# A helical minibinder against a bacterial DUF1987 domain

## The starting design and its site

The starting design is an 84-residue helical minibinder that lies against a helical surface of a bacterial DUF1987 domain-containing protein. All structures and changes in binding described here are computed, and none has been confirmed by measurement.

Target sequence: MKNLEQEGSFKLPSLSLNANSGVLELAGKSIPERTSEFYDPVLAWIDEYSQSPQEETIFNVKLEYCNSSSTRYLMDILERLERIFKEGKKVTVNWYYEEDDEDMLDLGQSYSVPLTIPINMILVPVD

Starting binder sequence: NEEIERELNEVKYNRNEGEEKIAKELLEEVEKLLEKLKSSLSEEEKKEVEKLLEEAKEDVKEGESIFAYHHMLQILRKLRDYTQ

The binder's helix 4 runs across the site. Its Ile66 and Phe67 rest against a largely nonpolar area that includes target Met75, Tyr111, Val113 and Pro114. Its His70, Gln74, Arg77 and Arg80 face an acidic stretch of the target: Glu102, Asp103 and Asp106.

On one flank, binder Lys12, Tyr13 and Arg15 from helix 1 reach the target between Asp106 and Pro114. On the other, binder Glu55 and His71 hydrogen-bond to target Ser68, while binder Asp59 and Glu64 form salt bridges with target Arg72.

## The binder's outer surface

The I22V mutant is predicted to perform like the running best, here the starting design. The substitution removes a methyl group in a binder loop, where neither side chain holds a lasting contact with the target. It is not kept.

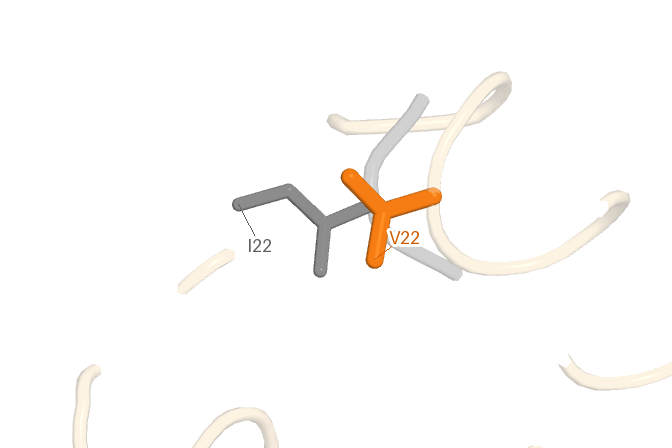
I22V, with no target residue near enough to draw; close-ups show the old side chain in gray, the new in orange and target residues in blue. Only one of the repeated predictions is pictured each time, with dashes for its possible hydrogen bonds; the text counts only contacts that most of the models share.

With S40L, predicted affinity matches the running best. A small polar side chain in helix 2 becomes larger and nonpolar, but neither engages the target. Ser40 stays.

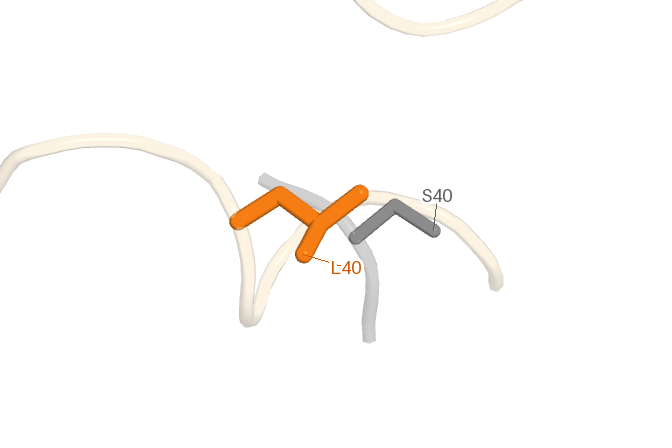
S40L, with no target residue close enough to appear.

## The flanks and helix 4

The R15Q + D59E + L73A mutant seems, in the model, to bind about as strongly as the running best. Binder Gln15 leans on target Val113, where Arg15 leaned on Pro114. The longer Glu59 preserves the salt bridge to target Arg72, and Ala73, like Leu73, only grazes target Asp106. Similar contacts replace the old ones, and nothing is carried forward.

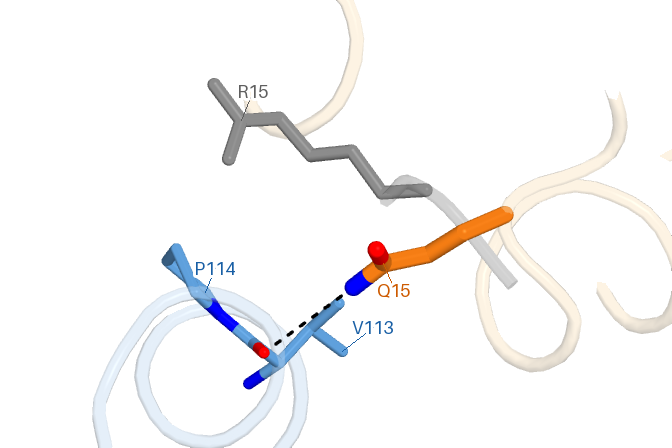
R15Q beside target Val113 and Pro114.

For E55Q + D59E, the predicted strength of binding persists. The pose shifts, however. Binder position 55 releases target Ser68, position 59 releases Arg72, and Lys12 and Tyr13 lose contacts too. Binder Ile22 now meets target Pro114 and Ile66 meets Thr71, while binder Glu19 comes near the like-charged target Glu79. Gains and losses may roughly cancel, and the starting design remains the running best.

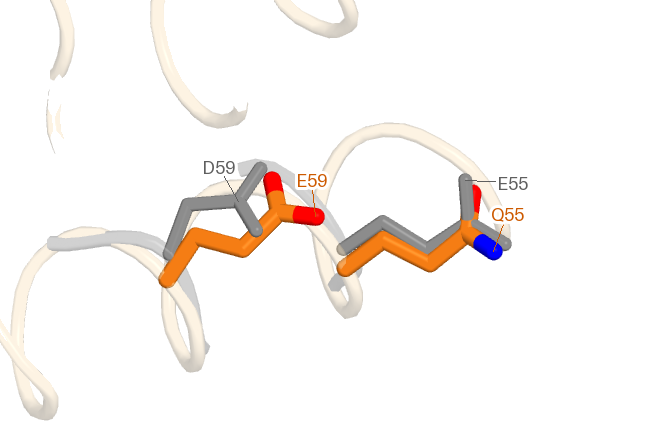
E55Q + D59E, with the old binder laid onto the new pose and no target residue near enough to draw.

The I66V + H71Y + Q74V mutant is predicted to outperform the running best by a wide margin. All three substitutions lie in helix 4. The smaller Val66 keeps contact with target Ser110 and Pro114 but leaves Val113. Tyr71 lies against target Ser68 and Val74 against Asp103, each giving up its predecessor's hydrogen bond.

Helix 1 also changes its grip: binder Lys12 and Tyr13 lose contacts, while Arg15 gains hydrogen bonds to target Ser110 and the backbone of Asp106. Closer packing may let the arginine settle there, though no single substitution can take the credit. This mutant becomes the running best.

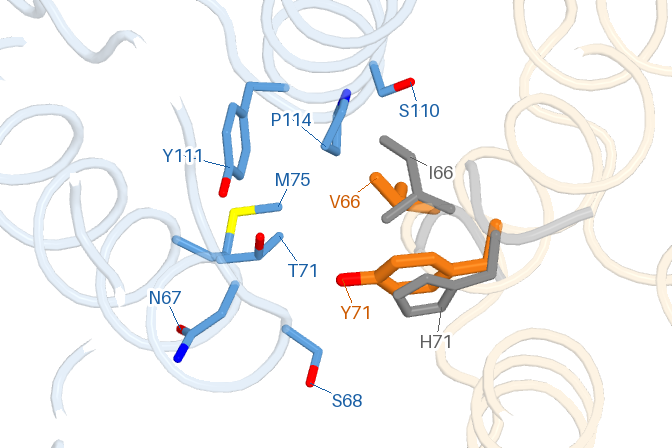
I66V and H71Y among target Asn67, Ser68, Thr71, Met75, Ser110, Tyr111 and Pro114.

## Helices 2 and 3

With K24D, predicted affinity increases relative to the running best. Neither side chain at this helix 2 position makes steady contact with the target, so the contacts do not explain the gain. Asp24 is carried forward.

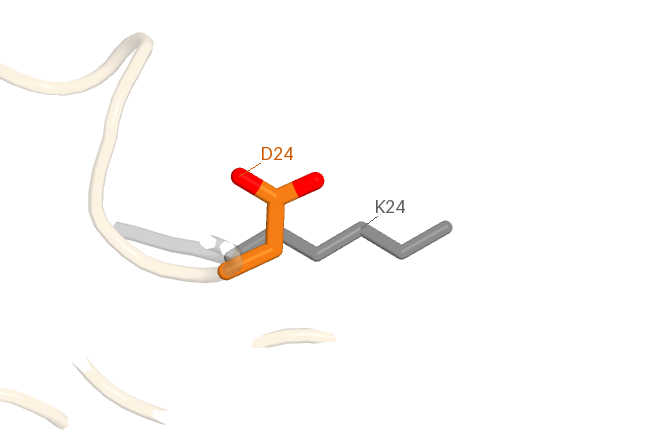
K24D, with no target residue within drawing range.

The E28P + E55D mutant appears in the model to bind far less strongly than the running best, and it cannot be placed reliably on the target. Binder Glu55 hydrogen-bonds to target Ser68, and aspartate shortens its reach. Glu28 has no target partner, but proline lacks the backbone NH a helix needs and could disrupt helix 2. This mutant cannot separate those effects and is dropped.

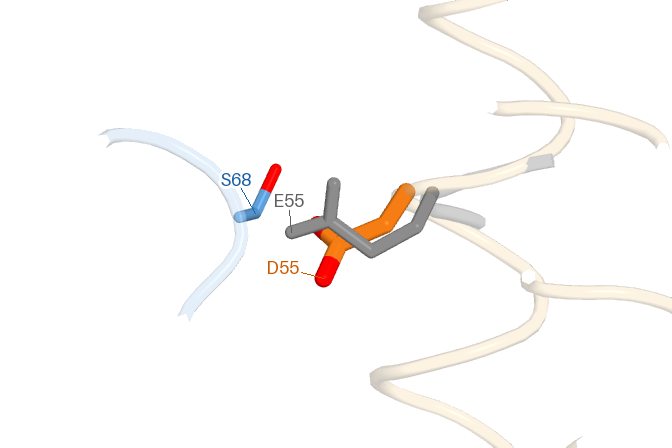
E55D beside target Ser68.

## The target helix from Glu102 to Val113

For R15D, the predicted strength of binding shrinks sharply, and no dependable pose emerges. In the running best, binder Arg15 forms a salt bridge with target Asp106 and hydrogen-bonds to its backbone, to Gln109 and to Ser110. Aspartate is short, cannot donate those bonds and probably repels Asp106. The earlier mutant containing Gln15 was tolerated, but that side chain was uncharged and Arg15 had not yet formed this network. Arg15 stays.

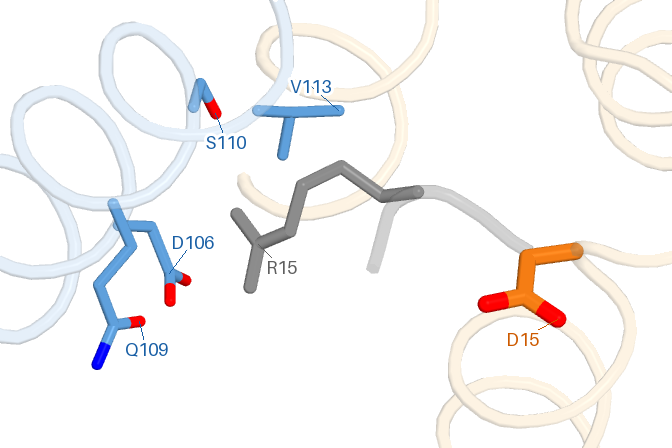
R15D laid onto the earlier design's pose, with target Asp106, Gln109, Ser110 and Val113.

The E64Q + F67L + V74P mutant is predicted to underperform the running best badly, with its placement uncertain. Binder Glu64, in a loop, no longer has a steady target partner. Phe67, however, nestles among target Thr71, Arg72, Met75 and Tyr111, a space leucine would fill less fully. Pro74 replaces the valine against target Asp103 and may kink helix 4. Either could explain the loss, and all three are discarded.

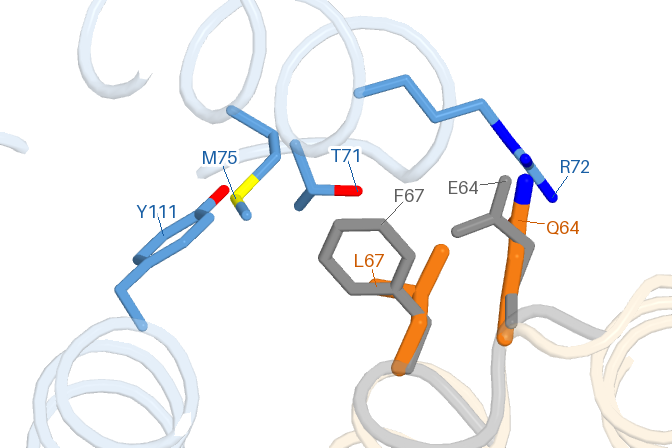
F67L and E64Q laid onto the earlier design's pose, with target Thr71, Arg72, Met75 and Tyr111.

With E55D + L73G, predicted affinity rises above the running best. Binder Asp55 retains the hydrogen bond to target Ser68, while Gly73 gives up leucine's contact with Asp106. Binder His70 gains a hydrogen bond to Asp106 and Arg15 settles against Gln109, although Arg77 loses a salt bridge to Glu102.

Removing the leucine may make room around Asp106, but neither substitution is tested alone. Because Asp55 is tolerated here, Pro28 becomes the likelier cause of the earlier loss. E55D and L73G both enter the running best.

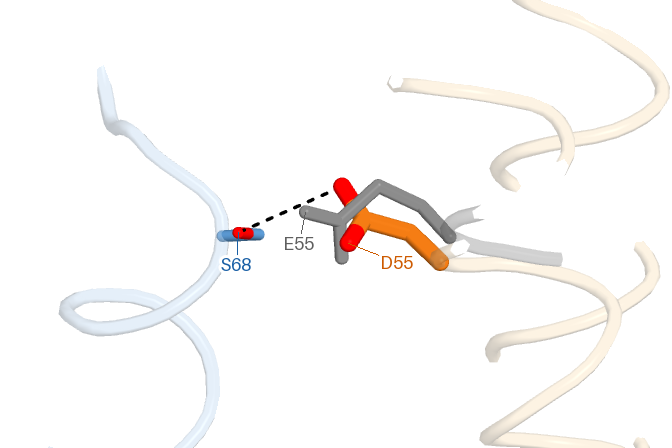
E55D next to target Ser68.

The R15E + R80E mutant seems, by prediction, to bind much less strongly than the running best and finds no convincing pose. Binder Arg15 pairs with target Asp106, and Arg80 with Glu102. Glutamates would turn both attractions into repulsions. This agrees with R15D but leaves the separate contribution of Arg80 unknown. Both arginines stay.

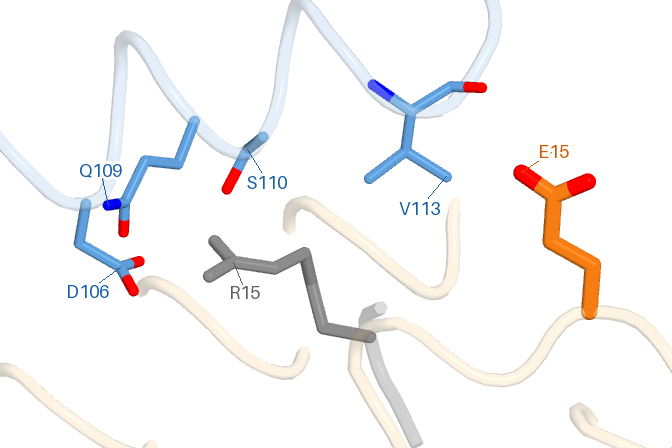
R15E laid onto the earlier design's pose, with target Asp106, Gln109, Ser110 and Val113.

For D55F + V66A + R77P, the predicted strength of binding falls steeply, leaving the pose unresolved. Binder Phe55 cannot make aspartate's hydrogen bond to target Ser68, and Ala66 offers less surface to Ser110 and Val113. Pro77 removes a salt bridge to target Asp103 and a contact with Glu102, and may also distort helix 4. Any of these could contribute, and none is kept.

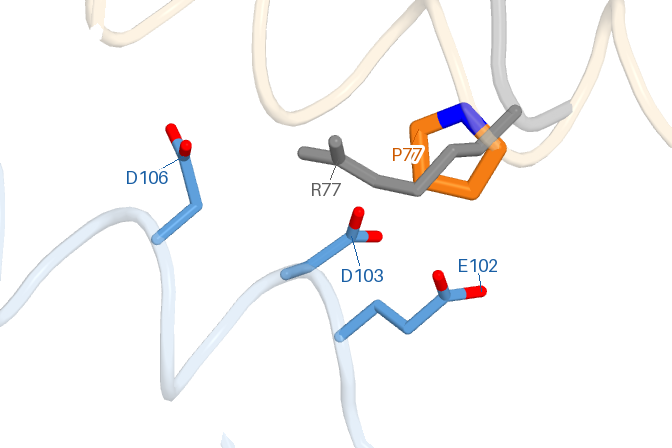
R77P laid onto the earlier design's pose, with target Glu102, Asp103 and Asp106.

## The end of helix 1

The K12T mutant is predicted to outperform the running best. Binder Lys12, having lost its original salt bridge, only brushes target Gln109, and threonine makes no steady contact. No new interaction accounts for the improvement. Thr12 is carried forward.

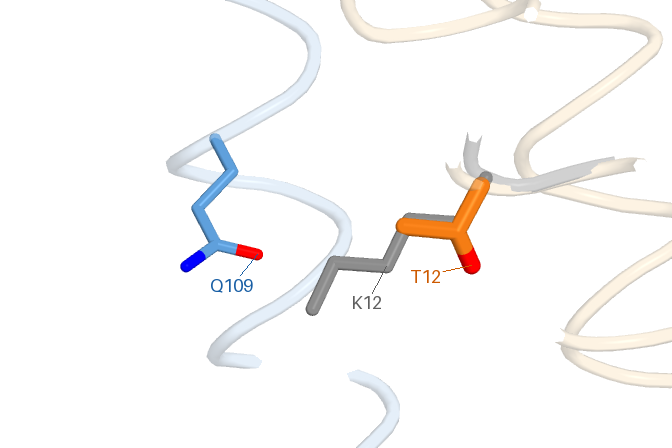
K12T near target Gln109.

With N16Q + G18L, predicted affinity drops far below the running best, and the binder has no reliable placement. Binder Asn16 and Gly18 only skim target Val113, so lost contacts explain little. Glycine permits backbone angles that leucine disfavors, and the loop after helix 1 may need them. The mutant is set aside.

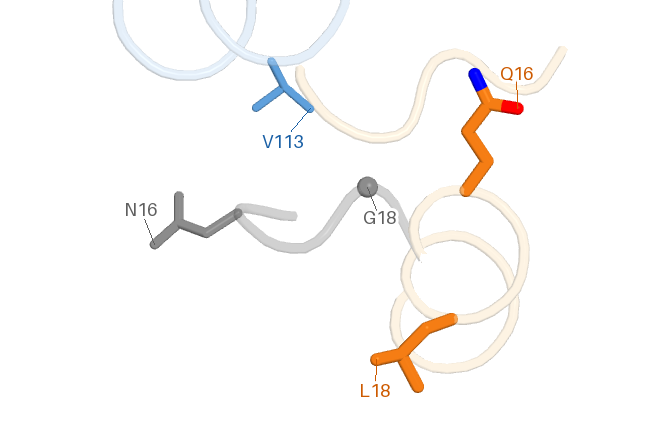
N16Q + G18L laid onto the earlier design's pose, with target Val113.

The E17R + G18L + K38I mutant likewise appears to bind far less strongly than the running best, with no trustworthy pose computed. Binder Glu17 in helix 1 and Lys38 in helix 2 have no steady target partners. G18L is common to this mutant and the previous one, which casts suspicion on it without isolating it. Nothing is kept.

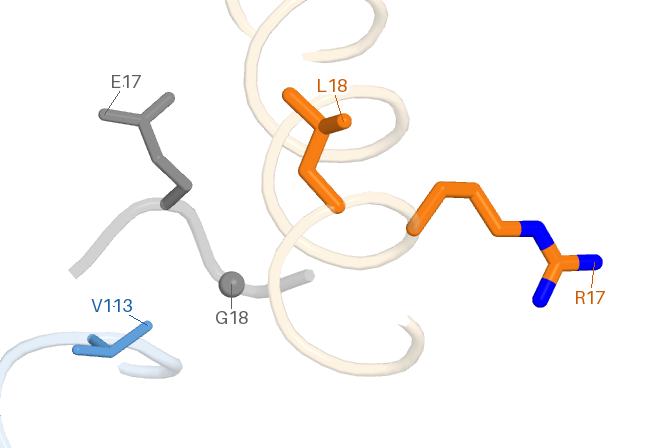
G18L and E17R laid onto the earlier design's pose, with target Val113.

## Helix 4 opposite Asp106

For H70F, the predicted strength of binding shrinks greatly. Binder Phe70 still lies against target Asp106 and Leu107, but it cannot make histidine's hydrogen bond to Asp106. Binder Arg15 also loses its hydrogen bond to target Gln109. This single substitution suggests that a nonpolar ring is a poor replacement for a donor beside the target's carboxylate. His70 stays.

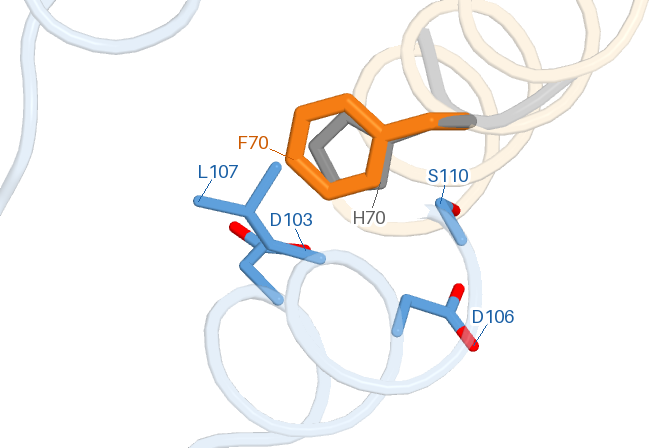
H70F among target Asp103, Asp106, Leu107 and Ser110.

## What this target wants from a binder

The best design overall carries K12T + K24D + E55D + I66V + H71Y + L73G + Q74V. It is predicted to bind far better than the starting design, and its interface is modelled with confidence.

Final binder sequence: NEEIERELNEVTYNRNEGEEKIADELLEEVEKLLEKLKSSLSEEEKKEVEKLLEDAKEDVKEGESVFAYHYMGVILRKLRDYTQ

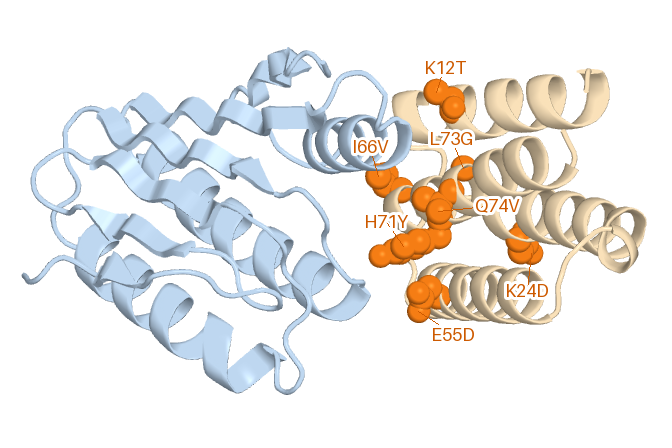
The final complex, with the target pale blue, the binder pale orange and side chains that differ from the start as orange spheres.

The predictions favor positive charges and hydrogen-bond donors along the target's acidic stretch. Binder Arg15 and His70, which converge on target Asp106, have the clearest support from single substitutions. Binder Arg77 pairs with target Asp103 and Asp106, and Arg80 with Glu102. Across the site, an acidic side chain at binder position 59 complements target Arg72.

Between these charges, the predictions favor close packing. Binder Phe67 sits among target Thr71, Met75, Leu107, Ser110 and Tyr111. Binder Val66 covers Ser110 and Val113, Tyr71 covers Ser68, and Val74 meets Asp103, with these three supported only as a group. Small residues are accommodated at binder position 73.

The predictions disfavor acids at binder position 15 and phenylalanine at position 70. Prolines within the helices and leucine in place of Gly18 also look best avoided, although each appears only alongside other substitutions.